Side-chain recognition between a nanobody and PTS galactitol transporter subunit IIB

The target is PTS galactitol transporter subunit IIB from the Terrabacteria group: MKKKVIVACGGAVATSTVAANAVVDLAKENGIDIEIAQVRISEIGSNLPADLIVTTSKVKRDYGVPLITGMPFISGIGVEKTKAKILDVLKK

The starting nanobody, numbered sequentially along its chain, is: AVQLQASGGGFVQPGGSLRLSCAASGFHSPIFQRGWFRQAPGKEREFVSAILSYNGRRYYADSVKGRFTISRDNSKNTVYLQMNSLRAEDTATYYCAAATHDEEIDAFVFYWGQGTQVTVSS

This is the structural model for those sequences.
Amino acid sequence: MKKKVIVACGGAVATSTVAANAVVDLAKENGIDIEIAQVRISEIGSNLPADLIVTTSKVKRDYGVPLITGMPFISGIGVEKTKAKILDVLKK
Amino acid sequence: AVQLQASGGGFVQPGGSLRLSCAASGFHSPIFQRGWFRQAPGKEREFVSAILSYNGRRYYADSVKGRFTISRDNSKNTVYLQMNSLRAEDTATYYCAAATHDEEIDAFVFYWGQGTQVTVSS
Repeated sequence: MKKKVIVACGGAVATSTVAANAVVDLAKENGIDIEIAQVRISEIGSNLPADLIVTTSKVKRDYGVPLITGMPFISGIGVEKTKAKILDVLKK
Repeated sequence: AVQLQASGGGFVQPGGSLRLSCAASGFHSPIFQRGWFRQAPGKEREFVSAILSYNGRRYYADSVKGRFTISRDNSKNTVYLQMNSLRAEDTATYYCAAATHDEEIDAFVFYWGQGTQVTVSS
């Protein structure tokens, strides 16, 4: 069953690409089939429904979908905890 | 003042090569990501390549994979973009970028240099 992940940032910046690749790699390593929608924060709503939202900037709105910060994939701080959170969502 | 100085652009024939450089200075916070973006006239700025500080992993847009290589020299606080097998569609202003963390807003802040022009034409 294919899961949909929205990866969003606040502008045309590399951080959403890094986060998207990290999520793809994580899913691949765990045998999870996913589809990525790489969008700006303002476009999250028009890309729903989705199974998970991963962001690289602060998001104020509640979309009714699990939302996890992807900032650890950029900083290197808390990467394994972030991976575990993402897997918990994708394995449901 | 924070500065990102991009250089190495120029005019080149299709199939040719260029190497861009981006020296960073004036940063007082750790840089977590260095990268390259490009913008052709009338188009949105698009991602080209990035390298992460903590693990050195490199990322590329699909349009440049296999042709472009990002690298870094930490002793010079400089990143490079080796561009091989250049095509007309690679014509753009190339911008280097750096991401730091701003503790006051708990977010990444991106700094952009002035661009360097790359023109690929026969």

All structures and all effects on binding described here come from computational prediction, not from measurement.

The starting nanobody serves as the template for Y54M. Its Tyr54, in CDR2, lies against target Ile74, Ser75 and Gly76. If methionine is introduced here, binding is predicted to weaken greatly. The design has no reliable modelled position on the target, which suggests that a flexible chain substitutes poorly for the broad phenolic ring.

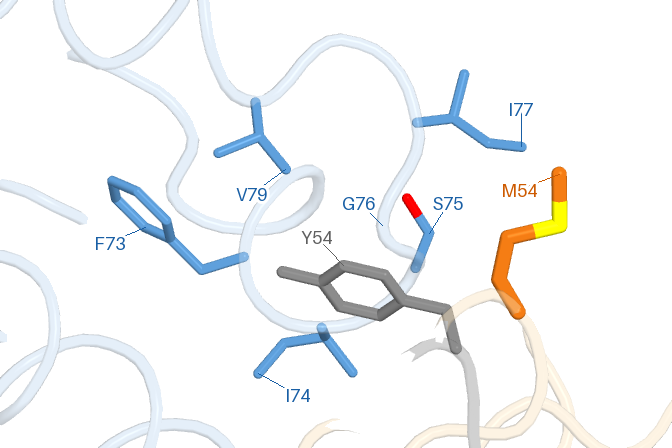
Y54M is shown with the old side chain in gray, the new one in orange and target residues, including Ile74, Ser75 and Gly76, in blue. These views use one predicted model apiece and draw its polar contacts as dashes; the description keeps to bonds found in a majority of the models.

Y54V replaces the same tyrosine, beside the same target residues, with valine. The predicted effect on binding is strongly negative. The docking is again uncertain, and a short, branched side chain probably cannot cover this surface.

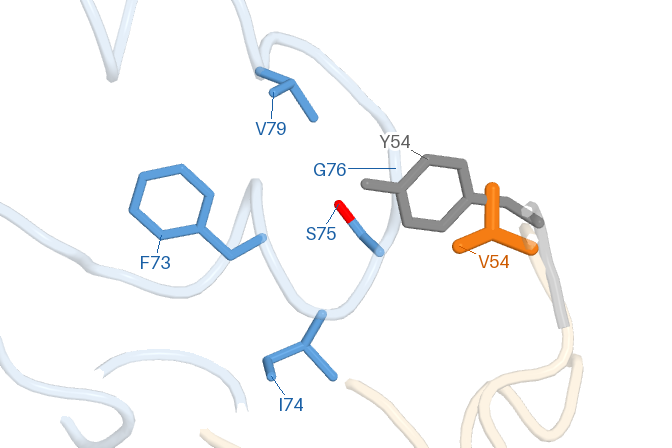
Y54V is shown near target Ile74, Ser75 and Gly76.

F108V alters CDR3, where Phe108 rests against target Met71 and Ile74. This design is expected to bind far more loosely than the template. No dependable complex emerges, perhaps because valine cannot reach across these two hydrophobic side chains.

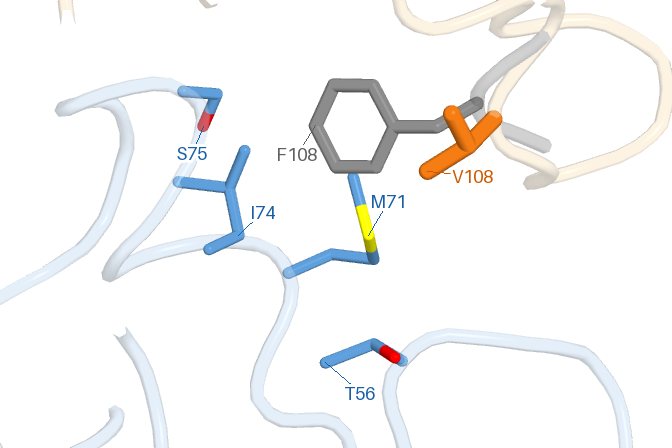
F108V is shown with target Thr56, Met71, Ile74 and Ser75.

Y54H/I105W changes both the tyrosine beside target Ile74 to Gly76 and CDR3 Ile105, which grazes target Lys58. This form is predicted to grip the target much less tightly. Its placement is unresolved, and the loss cannot be assigned to either substitution, although position 54 is already sensitive on its own.

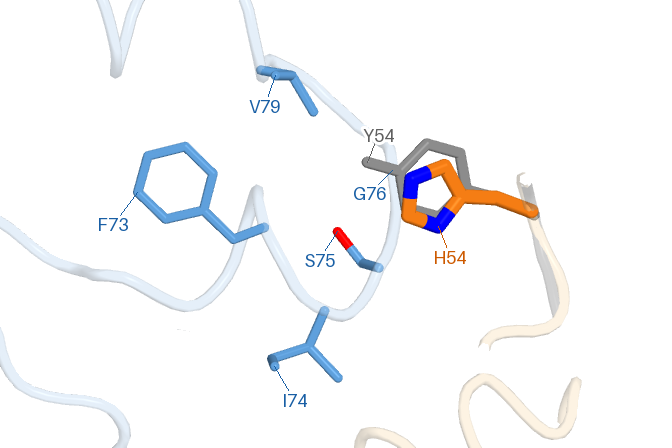
Y54H is shown near target Ile74, Ser75 and Gly76.

D106E lengthens CDR3 Asp106, which makes only glancing contact with target Met71. With this substitution, predicted binding stays about the same, and the template is kept. Glu106 lies against target Lys58, forming a salt bridge and a hydrogen bond between the backbones, while binder His101 meets target Met71. The cost of desolvating and ordering the charged side chains may cancel the benefit of pairing them.

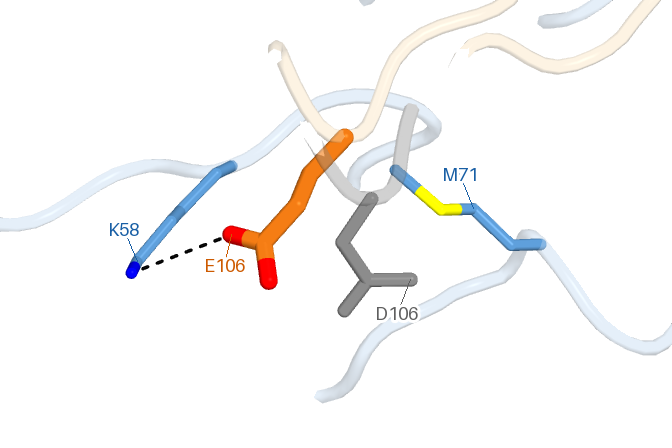
D106E is shown with target Lys58 and Met71.

A99V/F110M changes two CDR3 residues: Ala99, which has no persistent target contact, and Phe110, which leans on target Thr15. The computed effect on binding is positive, and this design becomes the template. Val99 now meets Thr15, and Met110 lies along target Ala12, Val13 and Ala14. Binder Gln33 gains a hydrogen bond to the backbone of Ala14, while framework Phe47 loses contact with that residue. The new pair may fit this largely nonpolar stretch more closely, but neither substitution can be credited alone.

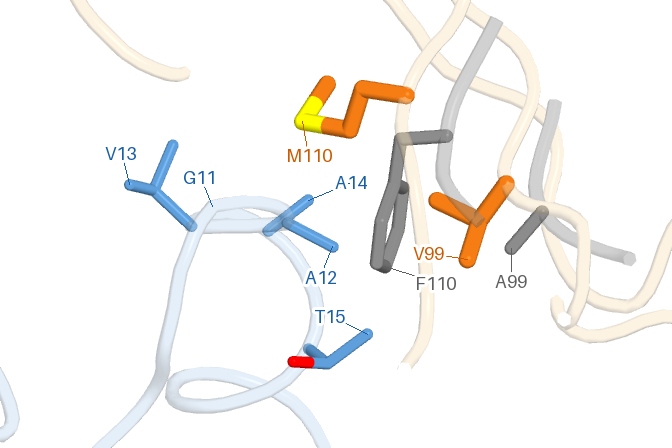
A99V/F110M is shown with target Gly11 through Thr15.

F108R places a positive charge where Phe108, in the new template, touches target Thr15, Thr56, Met71 and Ile74. Binding is expected to be far looser. The nanobody cannot be placed with any certainty, plausibly because this uncharged patch offers arginine little compensation for shedding water.

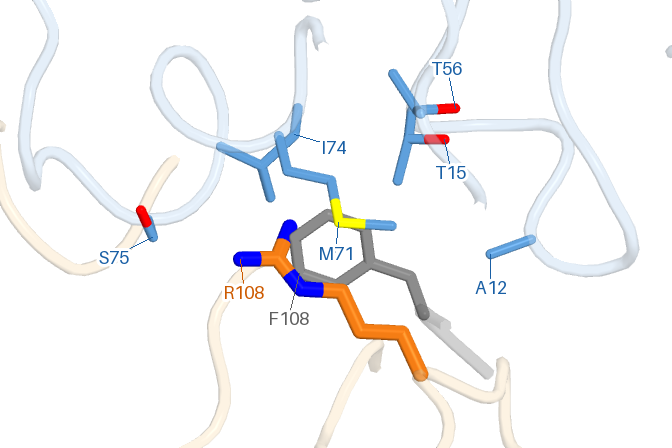
F108R is laid onto the template's pose, near target Thr15, Thr56, Met71 and Ile74.

F108D presents a negative charge to the same patch. The aspartate form is predicted to hold the target much less tightly. It too lacks a well-defined bound position. Losses with both signs of charge point to a need for a large nonpolar surface.

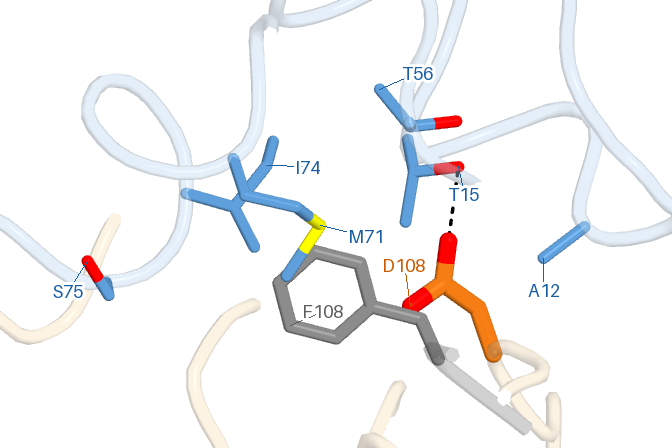
F108D is shown near target Thr15, Thr56, Met71 and Ile74.

Y59N shortens CDR2 Tyr59, which lies against Val18 and Asn21 on a target helix. If asparagine is introduced, binding is predicted to weaken. Asn59 forms a hydrogen bond to Asn21 but gives up Val18, and binder Val99 loses target Thr15. The polar bond apparently does not repay the lost packing.

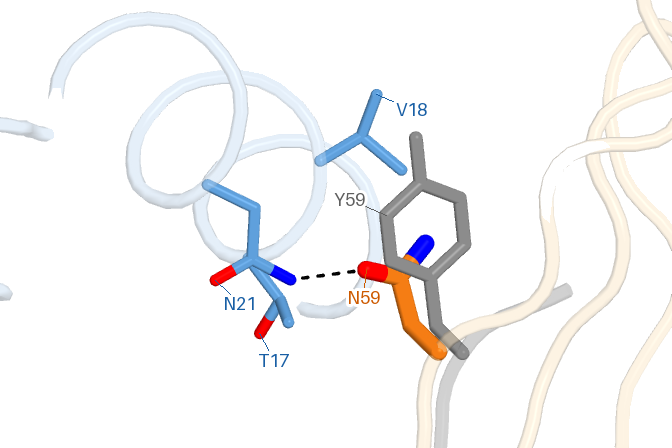
Y59N is shown with target Thr17, Val18 and Asn21.

L52P replaces CDR2 Leu52, which spans target Val18 and Ile74. The modelled effect on binding is negative. Pro52 only brushes Val18, although binder Tyr54 gains contacts with target Phe73 and Val79. Proline is probably too short to bridge the gap, and it may also constrain the binder's backbone.

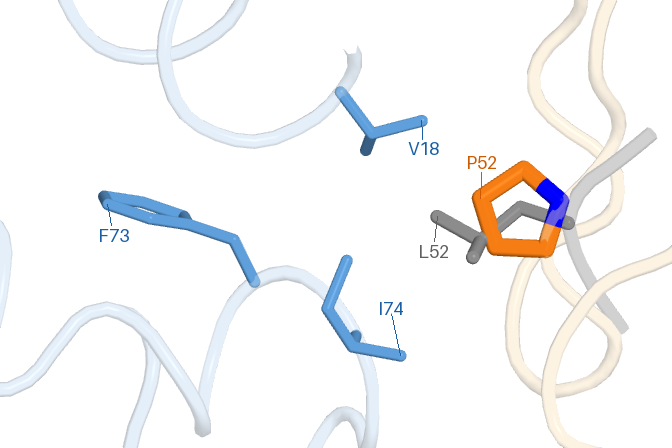
L52P is shown with target Val18, Phe73 and Ile74.

F108S/V109E removes the ring that meets target Thr15, Thr56, Met71 and Ile74, and puts a charge in place of neighboring Val109, which skims target Ala12. The prediction is for far looser binding than the template's. No trustworthy arrangement of the complex is obtained. Loss of Phe108 could suffice, given the single substitutions there, but the share due to Glu109 is unknown.

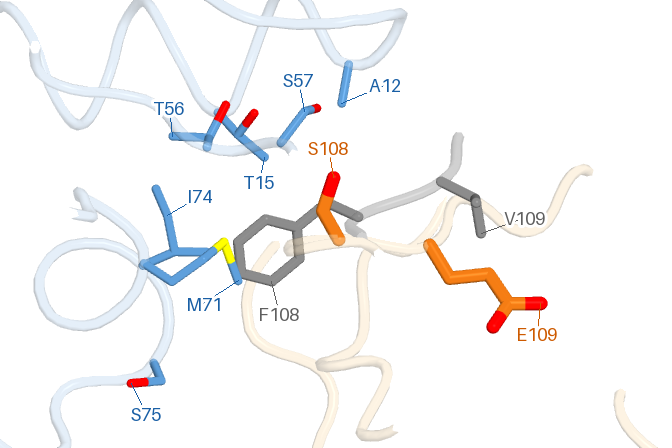
F108S/V109E is shown near target Ala12, Thr15, Met71 and Ile74.

Q33L changes CDR1 Gln33, which touches target Ala14 and forms a hydrogen bond to its backbone. The leucine form is predicted to grip more tightly and becomes the template. Leu33 gives up the hydrogen bond but contacts both Ala14 and Val18 of the target, while binder Val99 shifts from target Thr15 to Ala12. Covering this nonpolar helical face seems to be worth more than the polar bond.

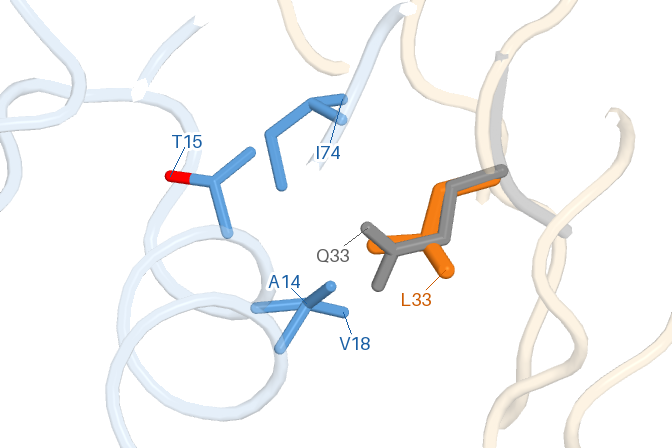
Q33L is shown with target Ala14, Thr15, Val18 and Ile74.

Y54K replaces Tyr54, which in this template rests on target Ser75 and Gly76. If lysine takes its place, binding is expected to weaken. Lys54 keeps both contacts, but binder Leu52 loses target Ile74, and binder Arg57 comes near the like charge of target Lys83. Binder Val99 moves back from target Ala12 to Thr15, and binder Met110 gains target Val13. The tyrosine may help seat CDR2 as a whole, beyond making its own contacts.

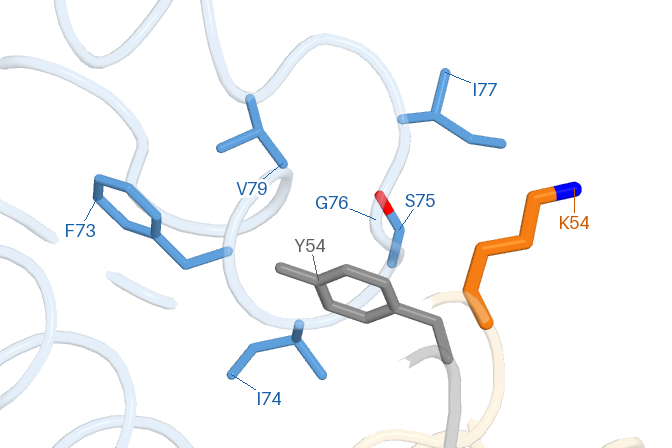
Y54K is shown near target Ile74, Ser75 and Gly76.

A107E adds a carboxylate at CDR3 Ala107, which has no lasting contact with the target. This design is predicted to bind more tightly and is carried forward as the template. Glu107 sits against target Ser57 and forms hydrogen bonds to it and to the backbone of target Lys58. The backbone of binder Ile105 also bonds to Lys58, and binder Met110 gains target Val13. The carboxylate probably anchors CDR3 to this polar loop.

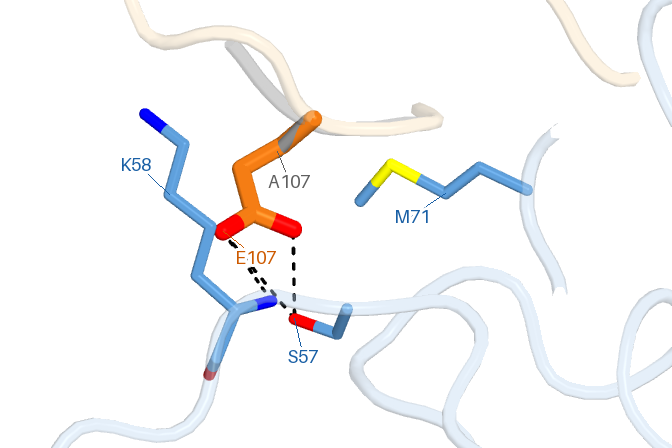
A107E is shown with target Ser57, Lys58 and Met71.

L33M/F108M replaces Leu33, which contacts target Ala14 and Val18, and Phe108, which contacts target Thr15, Met71 and Ile74. The predicted effect is strongly negative. Met33 keeps the leucine's partners and adds Thr15, Met108 keeps only Met71 and Ile74, and binder Ile105 loses its bond to target Lys58. These modest changes hardly explain so large a loss. A need for the rigid ring at 108 would fit the other designs, but the two substitutions are not separated here.

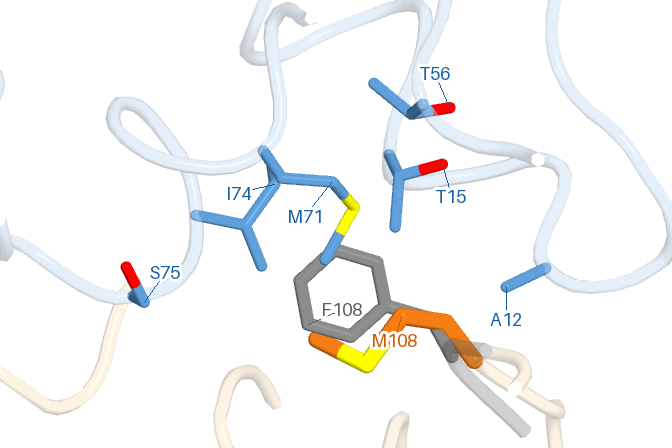
F108M is shown near target Thr15, Met71 and Ile74.

E107Y exchanges the glutamate bonded to target Ser57 and Lys58 for an aromatic residue. The tyrosine form is computed to grip less tightly. Tyr107 lies against both residues without those hydrogen bonds, and the bond from binder Ile105 to Lys58 also disappears. This loop appears to reward hydrogen bonding more than bulk.

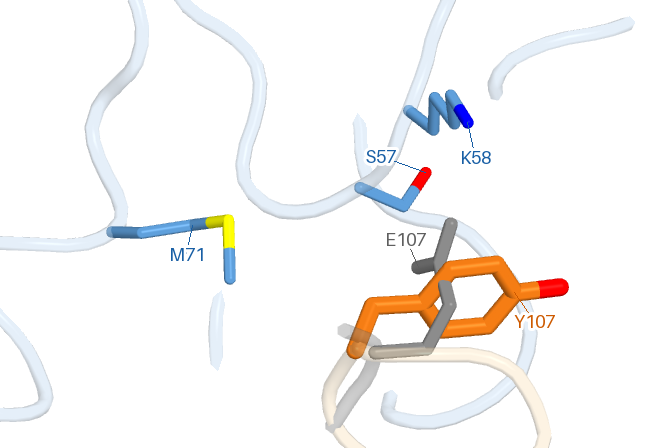
E107Y is shown with target Ser57, Lys58 and Met71.

L52R/Y54F alters Leu52, next to target Val18 and Ile74, and Tyr54, next to target Ile74, Ser75 and Gly76. If both are introduced, predicted binding weakens greatly. Arg52 trades its nonpolar contacts for a hydrogen bond to the backbone of target Phe73. Phe54 retains only Ser75 and Gly76, while binder Leu33 picks up target Thr15 and Ile74. A charge at a hydrophobic site is a plausible cause, though the missing tyrosine hydroxyl may also matter.

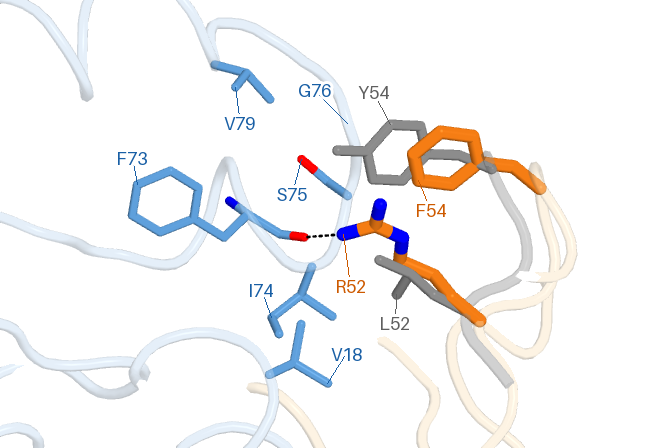
L52R/Y54F is shown near target Val18 and Phe73 through Gly76.

D106E is now made in the current template, where Asp106 lightly contacts target Lys58 and Met71. In predicted binding the design is probably indistinguishable from the template, which is retained. Glu106 again lies against Lys58 and forms a salt bridge, so this ion pair seems to bring little net benefit in either background.

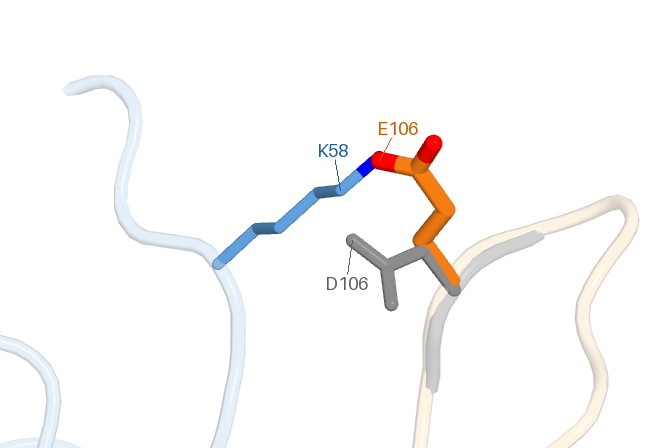
D106E is shown with target Lys58.

E107D shortens the acidic side chain that bonds to target Ser57 and the Lys58 backbone. The aspartate form is predicted to grip about as tightly, and the template is unchanged. Asp107 preserves the glutamate's contacts, although binder Ile105 loses its bond to Lys58 and binder Phe108 loses target Thr15. The carboxylate appears to matter more than the length of the chain that carries it.

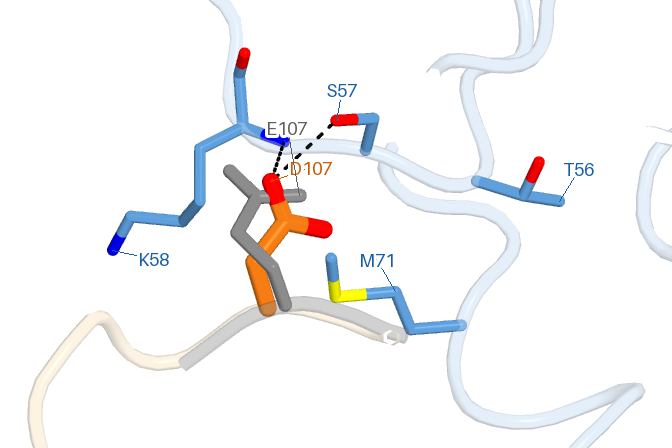
E107D is shown with target Thr56, Ser57, Lys58 and Met71.

The highest-ranked design carries Q33L/A99V/A107E/F110M and is predicted to bind far better than the starting nanobody, through a confidently modelled interface. Its sequence is: AVQLQASGGGFVQPGGSLRLSCAASGFHSPIFLRGWFRQAPGKEREFVSAILSYNGRRYYADSVKGRFTISRDNSKNTVYLQMNSLRAEDTATYYCAAVTHDEEIDEFVMYWGQGTQVTVSS

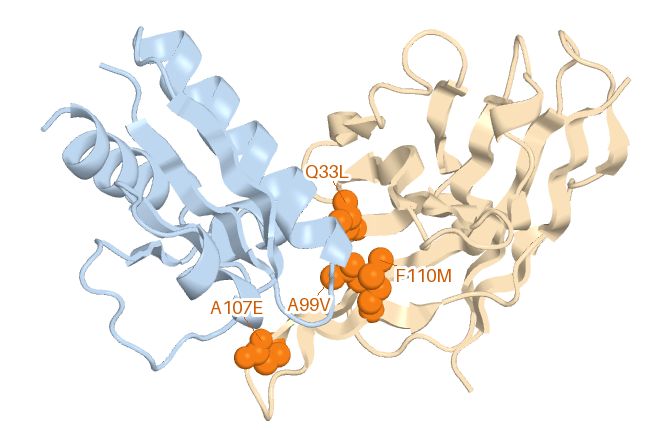
The whole final complex is shown with the target in pale blue, the binder in pale orange and the Q33L/A99V/A107E/F110M side chains as orange spheres.

Against this target, the predictions favor a closely fitted nonpolar interface supported by a polar anchor. Binder position 108 is best served by phenylalanine, set against target Thr15, Met71 and Ile74, and position 54 by tyrosine, laid over target Ile74 to Gly76. Every design that replaces either residue ranks lower, usually by a wide margin. Around target Val18, the favored binder residues are leucines at 33 and 52 and tyrosine at 59. Binder Val99 and Met110, assessed only as a pair, suit the target stretch from Ala12 to Thr15.

The anchor is a carboxylate at binder position 107, either glutamate or aspartate, bonded to target Ser57 and the Lys58 backbone. Binder Phe32, Phe37 and Phe47 also touch the target, and binder Arg57 pairs with target Asp25, but their importance is untested. The predictions disfavor small or charged residues at 108, proline at 52, asparagine at 59 and tyrosine in place of the carboxylate at 107. They give no advantage to a salt bridge from position 106, and they argue against trading nonpolar contact with the target's helices for an isolated hydrogen bond.